# Side-chain swaps at the interface of an antibody Fv with lysozyme

The target is a lysozyme, an enzyme that cleaves bacterial cell wall peptidoglycan. Its binding site here comprises a loop rich in small residues, a second loop bearing arginine and methionine, and nearby helices.

Target sequence: MQLGPKGEALIKKWEGYSKDLGDGRVQAYPDPATGGAPWTIGWGSTGADIRKGTIWTREKAQARFTAHVGEFAAQVSKLLATTPTTQNQFDAMVSLAYNVGATNFAASTLLRKHRARDYAGAAGEFSRWNKAAGRVMAGLTKRRADEAKLYGTKS

Starting Fv: VH: EVQLVQSGAEVKKPGESLKISCKGSGYTDTKNVIGWVRQMPGKGLEWMGIIDPESSHTRYSPSFQGQVTISADKSITTAYLQWSSLKASDTAMYYCARVFTFYYTSFFDLWGQGTLVTVSS VL: DIVMTQTPLSSPVTLGQPASISCRSSQSLVNPFGDEILSWLQQRPGQPPRLLIYEADVRDSGVPDRFSGSGAGTDFTLKISRVEAEDVGVYYCMQFFFYPVTFGGGTKVEIK

Modelled complex:
Amino acid sequence: MQLGPKGEALIKKWEGYSKDLGDGRVQAYPDPATGGAPWTIGWGSTGADIRKGTIWTREKAQARFTAHVGEFAAQVSKLLATTPTTQNQFDAMVSLAYNVGATNFAASTLLRKHRARDYAGAAGEFSRWNKAAGRVMAGLTKRRADEAKLYGTKS
Amino acid sequence: EVQLVQSGAEVKKPGESLKISCKGSGYTDTKNVIGWVRQMPGKGLEWMGIIDPESSHTRYSPSFQGQVTISADKSITTAYLQWSSLKASDTAMYYCARVFTFYYTSFFDLWGQGTLVTVSS
Amino acid sequence: DIVMTQTPLSSPVTLGQPASISCRSSQSLVNPFGDEILSWLQQRPGQPPRLLIYEADVRDSGVPDRFSGSGAGTDFTLKISRVEAEDVGVYYCMQFFFYPVTFGGGTKVEIK
């Protein structure tokens, strides 16, 4: 399976989009904690090629996002194997995996319940992924609620 | 158990240099940003600046830019605050604190015990 | 710079009675996702500051449930439902949403 438009929109919502220059280009912005590095651009892109003053076209930002999210979509698809999965369910699980990492998603009770076709149980597992470094974060609680809602929405 | 352990109290004269330290211990997380906060006697808290030990990137409060140097040695999980020439008005308690960051949320989640610096003529 | 204004400056309280501390920011501390980016610190006499509350209303680990935070936008409140002797100290609000990082002036809670 591949990520659908709802999954893309959901991930972009929660990853944000960096400083728009008003002409379709975007500029790297600093880490709020440091006021500097690491620099971020587009929909959460980081890397050695991104530094103060880096400017991307919207097309480049989209291409980098598509490649990165595509890796997560491929990993989730492999983990699902032949399990009956709606596009909305898939998109929600890719969004979760993108945020918590493919290894954590692979080991999750959510995935186990989904593969057992316990879709209601799997939907309830999203809210458990609301911590960063042991702390409950309001942003994660809200993101998990959006993902659970998408997961439970009939396509 | 994670702790920030600061160097001991200092008694100095105006014009002398000083470098105080803040060392992380316990479960090491050398990626955490460290901030420095001043508390003058009987006064509130003032943010001085932060450093990312991984990149050595620093950010200073405008009030302290050019007045102090913030540095780090990630190999020993230590951040430093340094004056080239102390003034009597630098007499204060100095705290280091670990920055917790998640998306748009940042706060100081762990504080050192403080280093009292006394500068008297 | 974001100005953080705390009231009262001093809050003498009878043991077992509630205390309420107000913090007002000069600009909204709400991020694009609707989270309130405000922290509360406690400084007991002779001790370093300690995190009590983050994101306006979330207690940090080990903080007793008699402490609660609330508020939205520019107006925030820290409440202690029943003040105990160990709650004596100075309480600071803090914002780390904008640079420079700024603190409230502090509120001294003391037993009368």

All structures and binding effects described here come from computation rather than measurement. The prefixes H: and L: mark the binder's heavy and light chains, and unprefixed residues belong to the target. Numbering is sequential along each chain and follows no antibody scheme. Each step applies its swaps to the template, meaning the best design so far.

## CDR-H3 and its neighbours at the target loops

Step 1. Applied to the starting Fv, H:F100Y is predicted to be highly detrimental to binding. In CDR-H3, H:F100 rests against A132, R135 and M137, whereas the tyrosine variant cannot be placed reliably on the target. Only a hydroxyl is added, which suggests that this spot lacks either the room or a hydrogen-bond partner for it. The starting Fv remains the template.

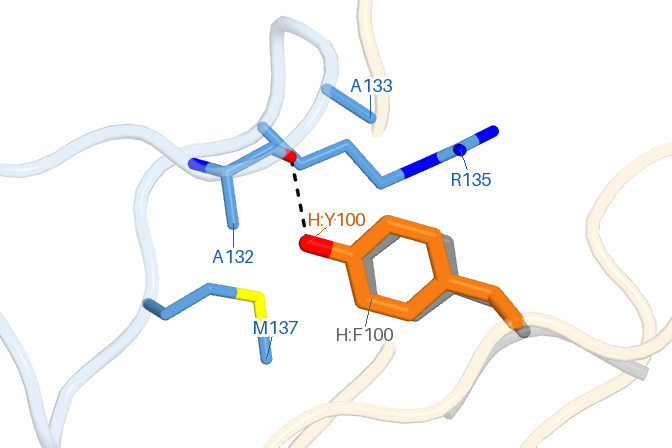
H:F100Y beside A132, A133, R135 and M137, with the old side chain in gray, the new one in orange and target residues in blue. These views use one predicted model apiece and draw its polar contacts as dashes; the text goes by what most predictions agree on, which may be fewer bonds.

Step 2. It would seem that H:D52M/L:Y54D leaves predicted affinity far lower. In the template, H:D52 of CDR-H2 touches T34, while the framework residue L:Y54 lies against R135 and hydrogen-bonds to the V136 backbone. The variant yields no dependable structure of the complex and is dropped. Aspartate may be too short to replace the tyrosine's contacts, although either swap could be responsible.

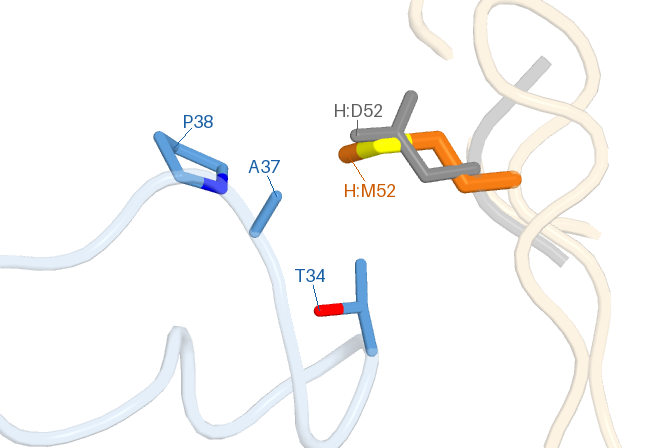
H:D52M with T34, A37 and P38 of the target.

Step 3. Should H:T101M/H:F102V be made, recognition of the target is expected to deteriorate sharply. These CDR-H3 neighbours face different loops, with H:T101 meeting A33 and H:F102 covering A132, M137 and L140. How the variant would sit is unresolved. Methionine might crowd the first loop, or valine might fall short of the nonpolar patch. The template is unchanged.

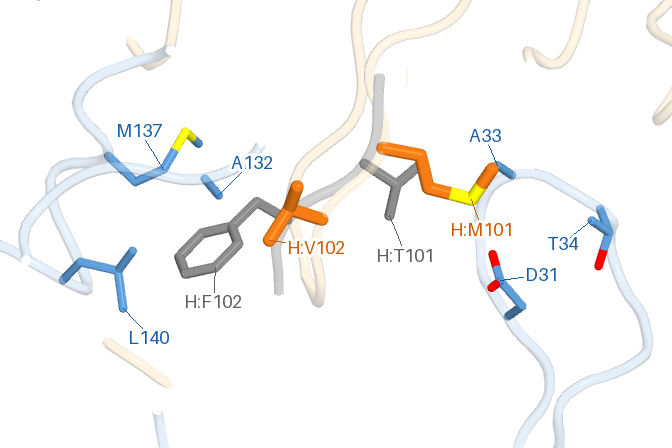
H:T101M/H:F102V among D31, A33, T34, A132, M137 and L140.

## Around the D31–G35 loop

Step 4. The binder with H:Y104F/L:Y99F is predicted to bind more avidly than the template. H:Y104 in CDR-H3 has no persistent partner, but phenylalanine there settles against Y17 and Y29. In CDR-L3, L:Y99 hydrogen-bonds to the backbone from P32 through G35; L:F99 gives up those bonds and lies against T34 and G35.

Elsewhere, H:V99 reaches A33, H:T101 reaches P32, and H:Y103 gains a hydrogen bond to E15. The added contacts plausibly outweigh the lost bonds, though neither swap can be credited alone. Both enter the template.

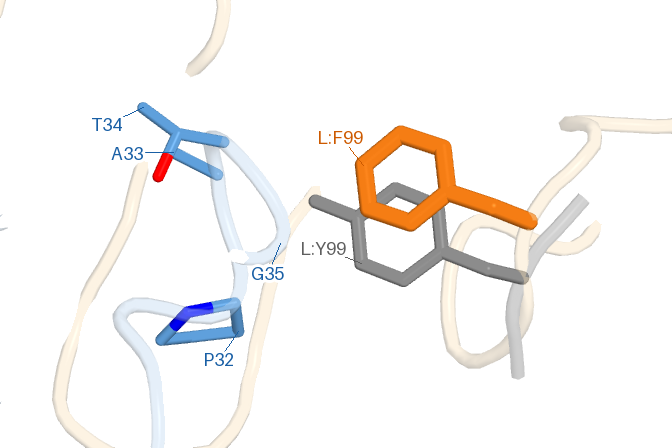
L:Y99F alongside P32, A33, T34 and G35.

Step 5. The computed affinity conferred by H:K31R exceeds that of the template. The CDR-H1 lysine makes no lasting contact, whereas arginine forms a salt bridge with the target's D31. Both side chains are positive, so the gain probably reflects arginine's longer reach and its guanidinium group, which pairs well with a carboxylate. A hydrogen bond from H:H57 to the T34 backbone is lost, but the swap is carried forward.

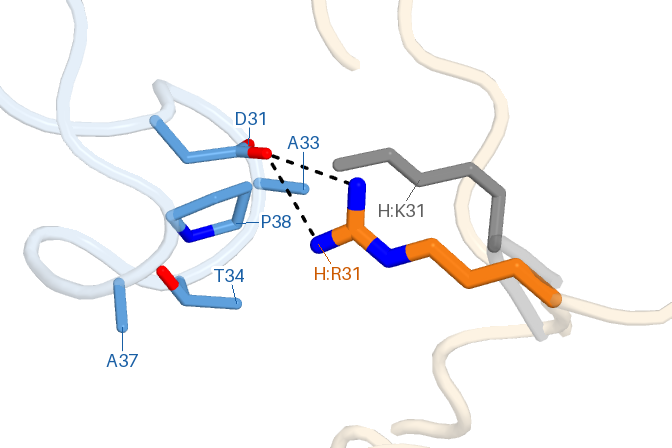
H:K31R with the target's D31, A33, T34, A37 and P38.

## The surface around R135 and M137

Step 6. With H:F102L/H:F107D, predicted binding goes down steeply. The swaps remove CDR-H3 rings that lie against the A132/M137/L140 patch and against R135, respectively, and no trustworthy bound arrangement emerges. Aspartate could in principle pair with arginine, but it offers no broad face for that side chain to rest on. Leucine may likewise fit less well than a flat ring. Their effects cannot be separated, and neither is kept.

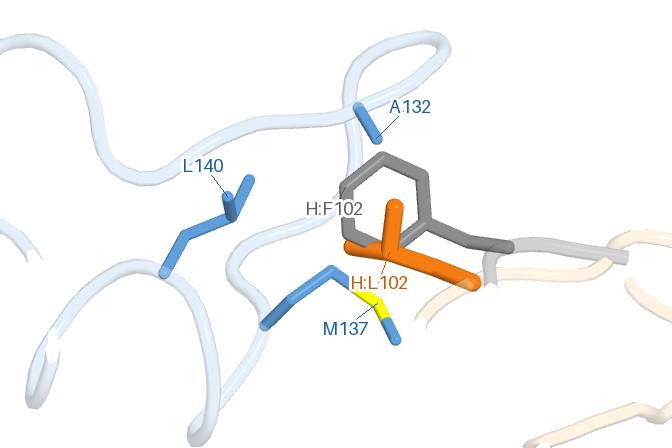
H:F102L next to A132, M137 and L140.

Step 7. Applied to the template, H:F100W/L:D35H is predicted to harm binding severely. H:F100 contacts A132, R135 and M137. L:D35 in CDR-L1 touches A138, hydrogen-bonds to the G139 backbone and forms a salt bridge with K142. The variant's placement is too uncertain to show new contacts. Tryptophan may be too bulky, consistent with the tyrosine result, though histidine could also contribute. The pair is discarded.

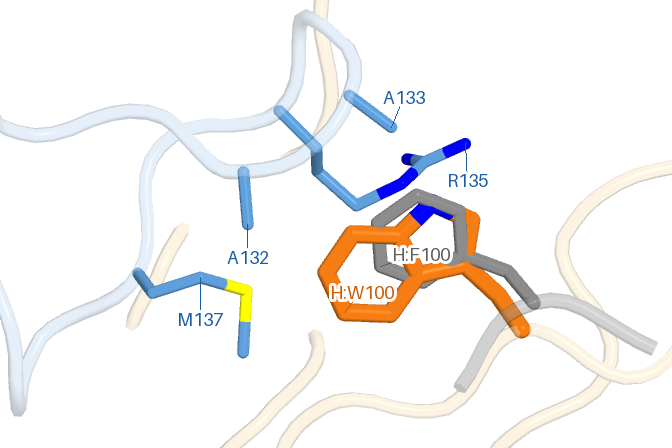
H:F100W with A132, A133, R135 and M137.

Step 8. H:F102H/L:D35V appears to leave modelled affinity higher. H:H102 retains the contacts with A132, M137 and L140, suggesting that a flat ring suits this patch even when it is more polar. L:V35 still touches A138 but loses the bonds to G139 and K142, so the contacts do not explain the gain. The salt bridge is evidently dispensable in this combination, which tentatively points to tryptophan as the problem in step 7. Both swaps join the template.

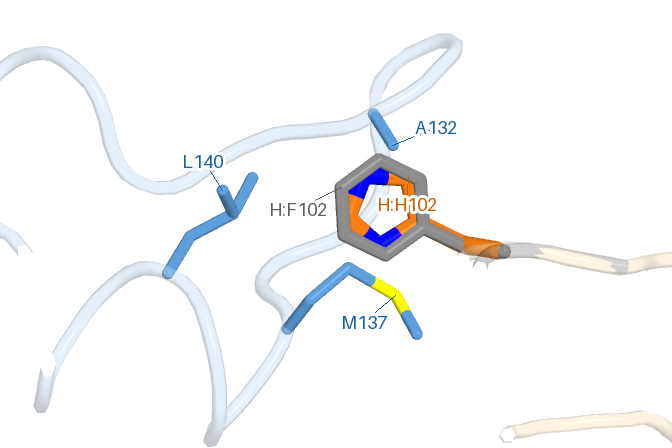
H:F102H beside A132, M137 and L140.

## Heavy-chain contacts along P32–A37

Step 9. Should H:S106R be introduced, recognition is predicted to deteriorate. Arginine preserves this CDR-H3 serine's hydrogen bond to the P32 backbone and adds close contact with P32 and A33, but H:F104 parts from Y29. Accommodating the larger side chain may shift CDR-H3 at the expense of a more useful aromatic contact. The template keeps serine.

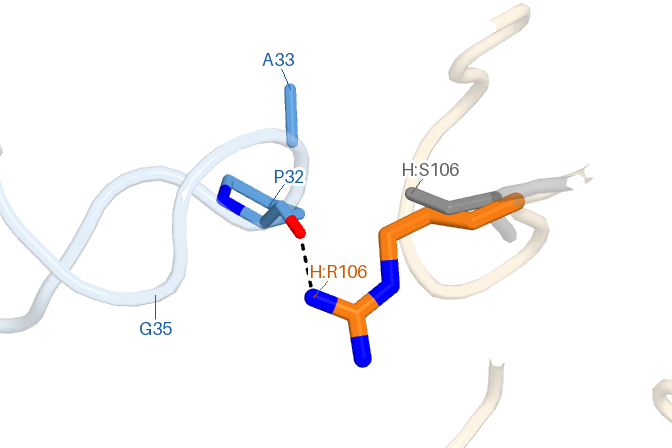
H:S106R near P32, A33 and G35.

Step 10. The binder with H:H57Y/H:T101S is expected to bind about as avidly as the template. In CDR-H2, tyrosine extends the histidine's contact with T34 to G36 and A37, while the smaller H:S101 keeps A33 but loses P32. H:V33 now meets T34. H:Y103 trades its hydrogen bond to E15 for one to the W14 backbone and also touches G139. These gains and losses may cancel, and the swaps are not adopted.

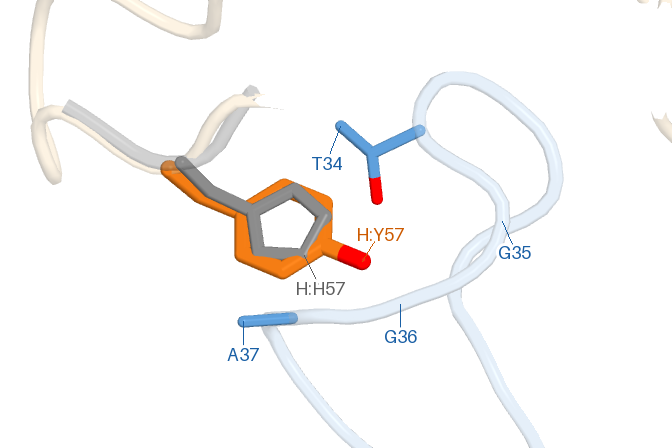
H:H57Y with T34, G35, G36 and A37.

Step 11. The predicted affinity conferred by H:T101W trails far behind that of the template. Threonine fits against P32 and A33, whereas the tryptophan variant has no well-defined position on the target. An indole probably needs more room than this loop allows, so threonine stays.

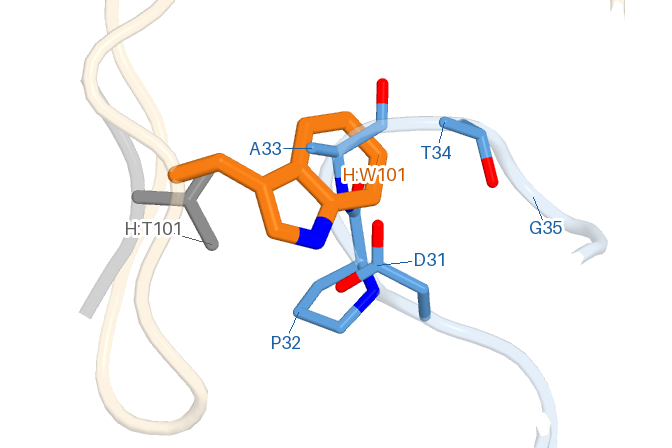
H:T101W, superimposed on the template's pose, with D31, P32, A33, T34 and G35.

## The CDR-L1 and CDR-H2 flanks

Step 12. For H:S55N/L:F33Y, computed binding goes down. H:S55 in CDR-H2 has no stable contact, and asparagine only grazes A37 and P38. In CDR-L1, L:Y33 stays against W14 and adds a hydrogen bond to its backbone, but the bond from the L:F33 backbone to K142 disappears. H:Y103 also loses its bond to E15 while gaining contact with L140, and H:F104 reaches P32. The lost bonds may matter more than the additions. Neither swap is retained.

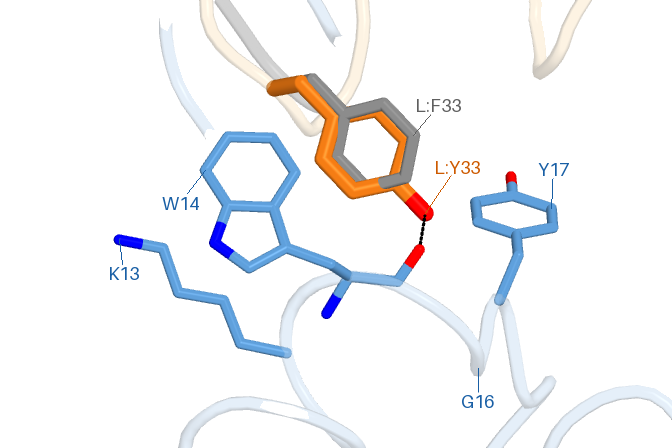
L:F33Y among K13, W14, G16 and Y17.

Step 13. In this binder, H:R59L/H:F100E is predicted to be strongly detrimental to binding. H:R59 of CDR-H2 lies against G35 and hydrogen-bonds to its backbone, a bond that a leucine side chain cannot make. Glutamate puts a charge where H:F100 meets A132, R135 and M137, and burying it could cost more than attraction to R135 returns. With no credible structure for the variant, both explanations remain conjecture. The template stands.

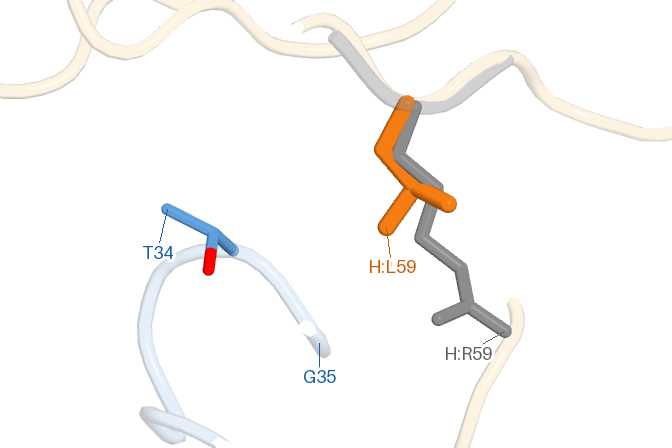
H:R59L, overlaid on the template's pose, beside T34 and G35.

Step 14. It would seem that L:G34D leaves predicted affinity roughly where it was. This CDR-L1 position hydrogen-bonds to K142 through its backbone both before and after the swap. The new carboxylate forms no salt bridge with the lysine, which may explain why little changes. Glycine is kept.

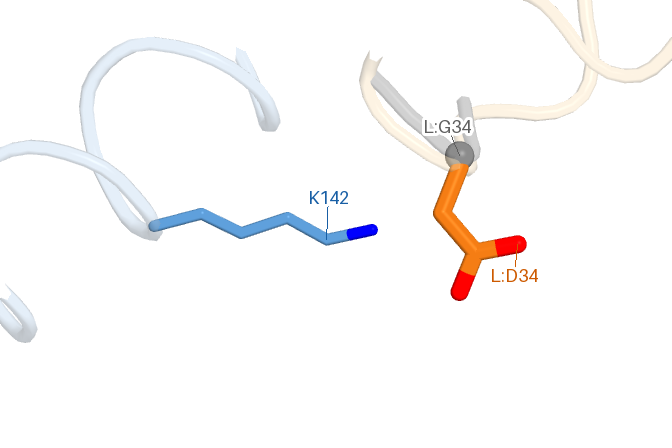
L:G34D next to K142.

## The interface as a whole

The best design overall is the template from step 8, carrying H:K31R/H:F102H/H:Y104F/L:D35V/L:Y99F. It is predicted to bind far better than the starting Fv, with moderate confidence in the modelled interface.

Final Fv: VH: EVQLVQSGAEVKKPGESLKISCKGSGYTDTRNVIGWVRQMPGKGLEWMGIIDPESSHTRYSPSFQGQVTISADKSITTAYLQWSSLKASDTAMYYCARVFTHYFTSFFDLWGQGTLVTVSS VL: DIVMTQTPLSSPVTLGQPASISCRSSQSLVNPFGVEILSWLQQRPGQPPRLLIYEADVRDSGVPDRFSGSGAGTDFTLKISRVEAEDVGVYYCMQFFFFPVTFGGGTKVEIK

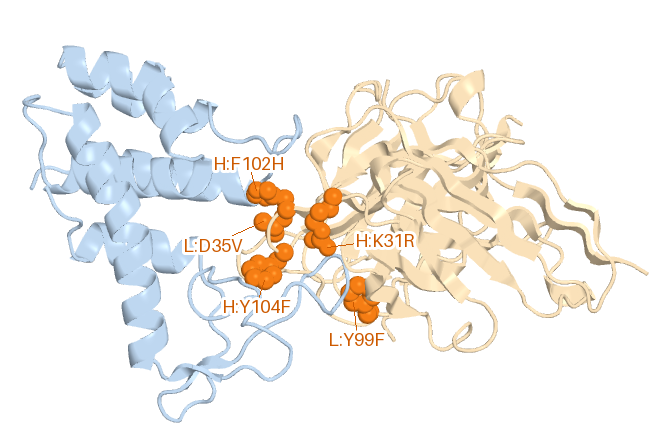
The whole final complex, with the target in pale blue, the binder in pale orange and side chains that differ from the start as orange spheres.

The predictions favor a CDR-H3 that lays flat rings on the surface around R135 and M137, with phenylalanine at H:100, histidine or phenylalanine at H:102, and probably phenylalanine at H:107. L:Y54 and the salt bridges from H:D109 and L:D60 complete the surroundings of R135, while H:Y103 hydrogen-bonds to E15, N99 and R143, although no step isolates these contributions.

At the other loop, they favor arginine at H:31 to pair with the target's D31, and small side chains at H:101 and H:106. Phenylalanines at H:104 and L:99 are supported as a pair, as is valine at L:35 together with histidine at H:102.

The predictions argue most directly against a hydroxyl on the H:F100 ring and against bulky residues at H:101 or H:106. Paired swaps also caution against tryptophan or glutamate at H:100, aliphatic residues at H:102, and acids in place of the rings that flank R135. Overall, this target appears to reward well-fitted rings and a well-placed charge more than added bulk.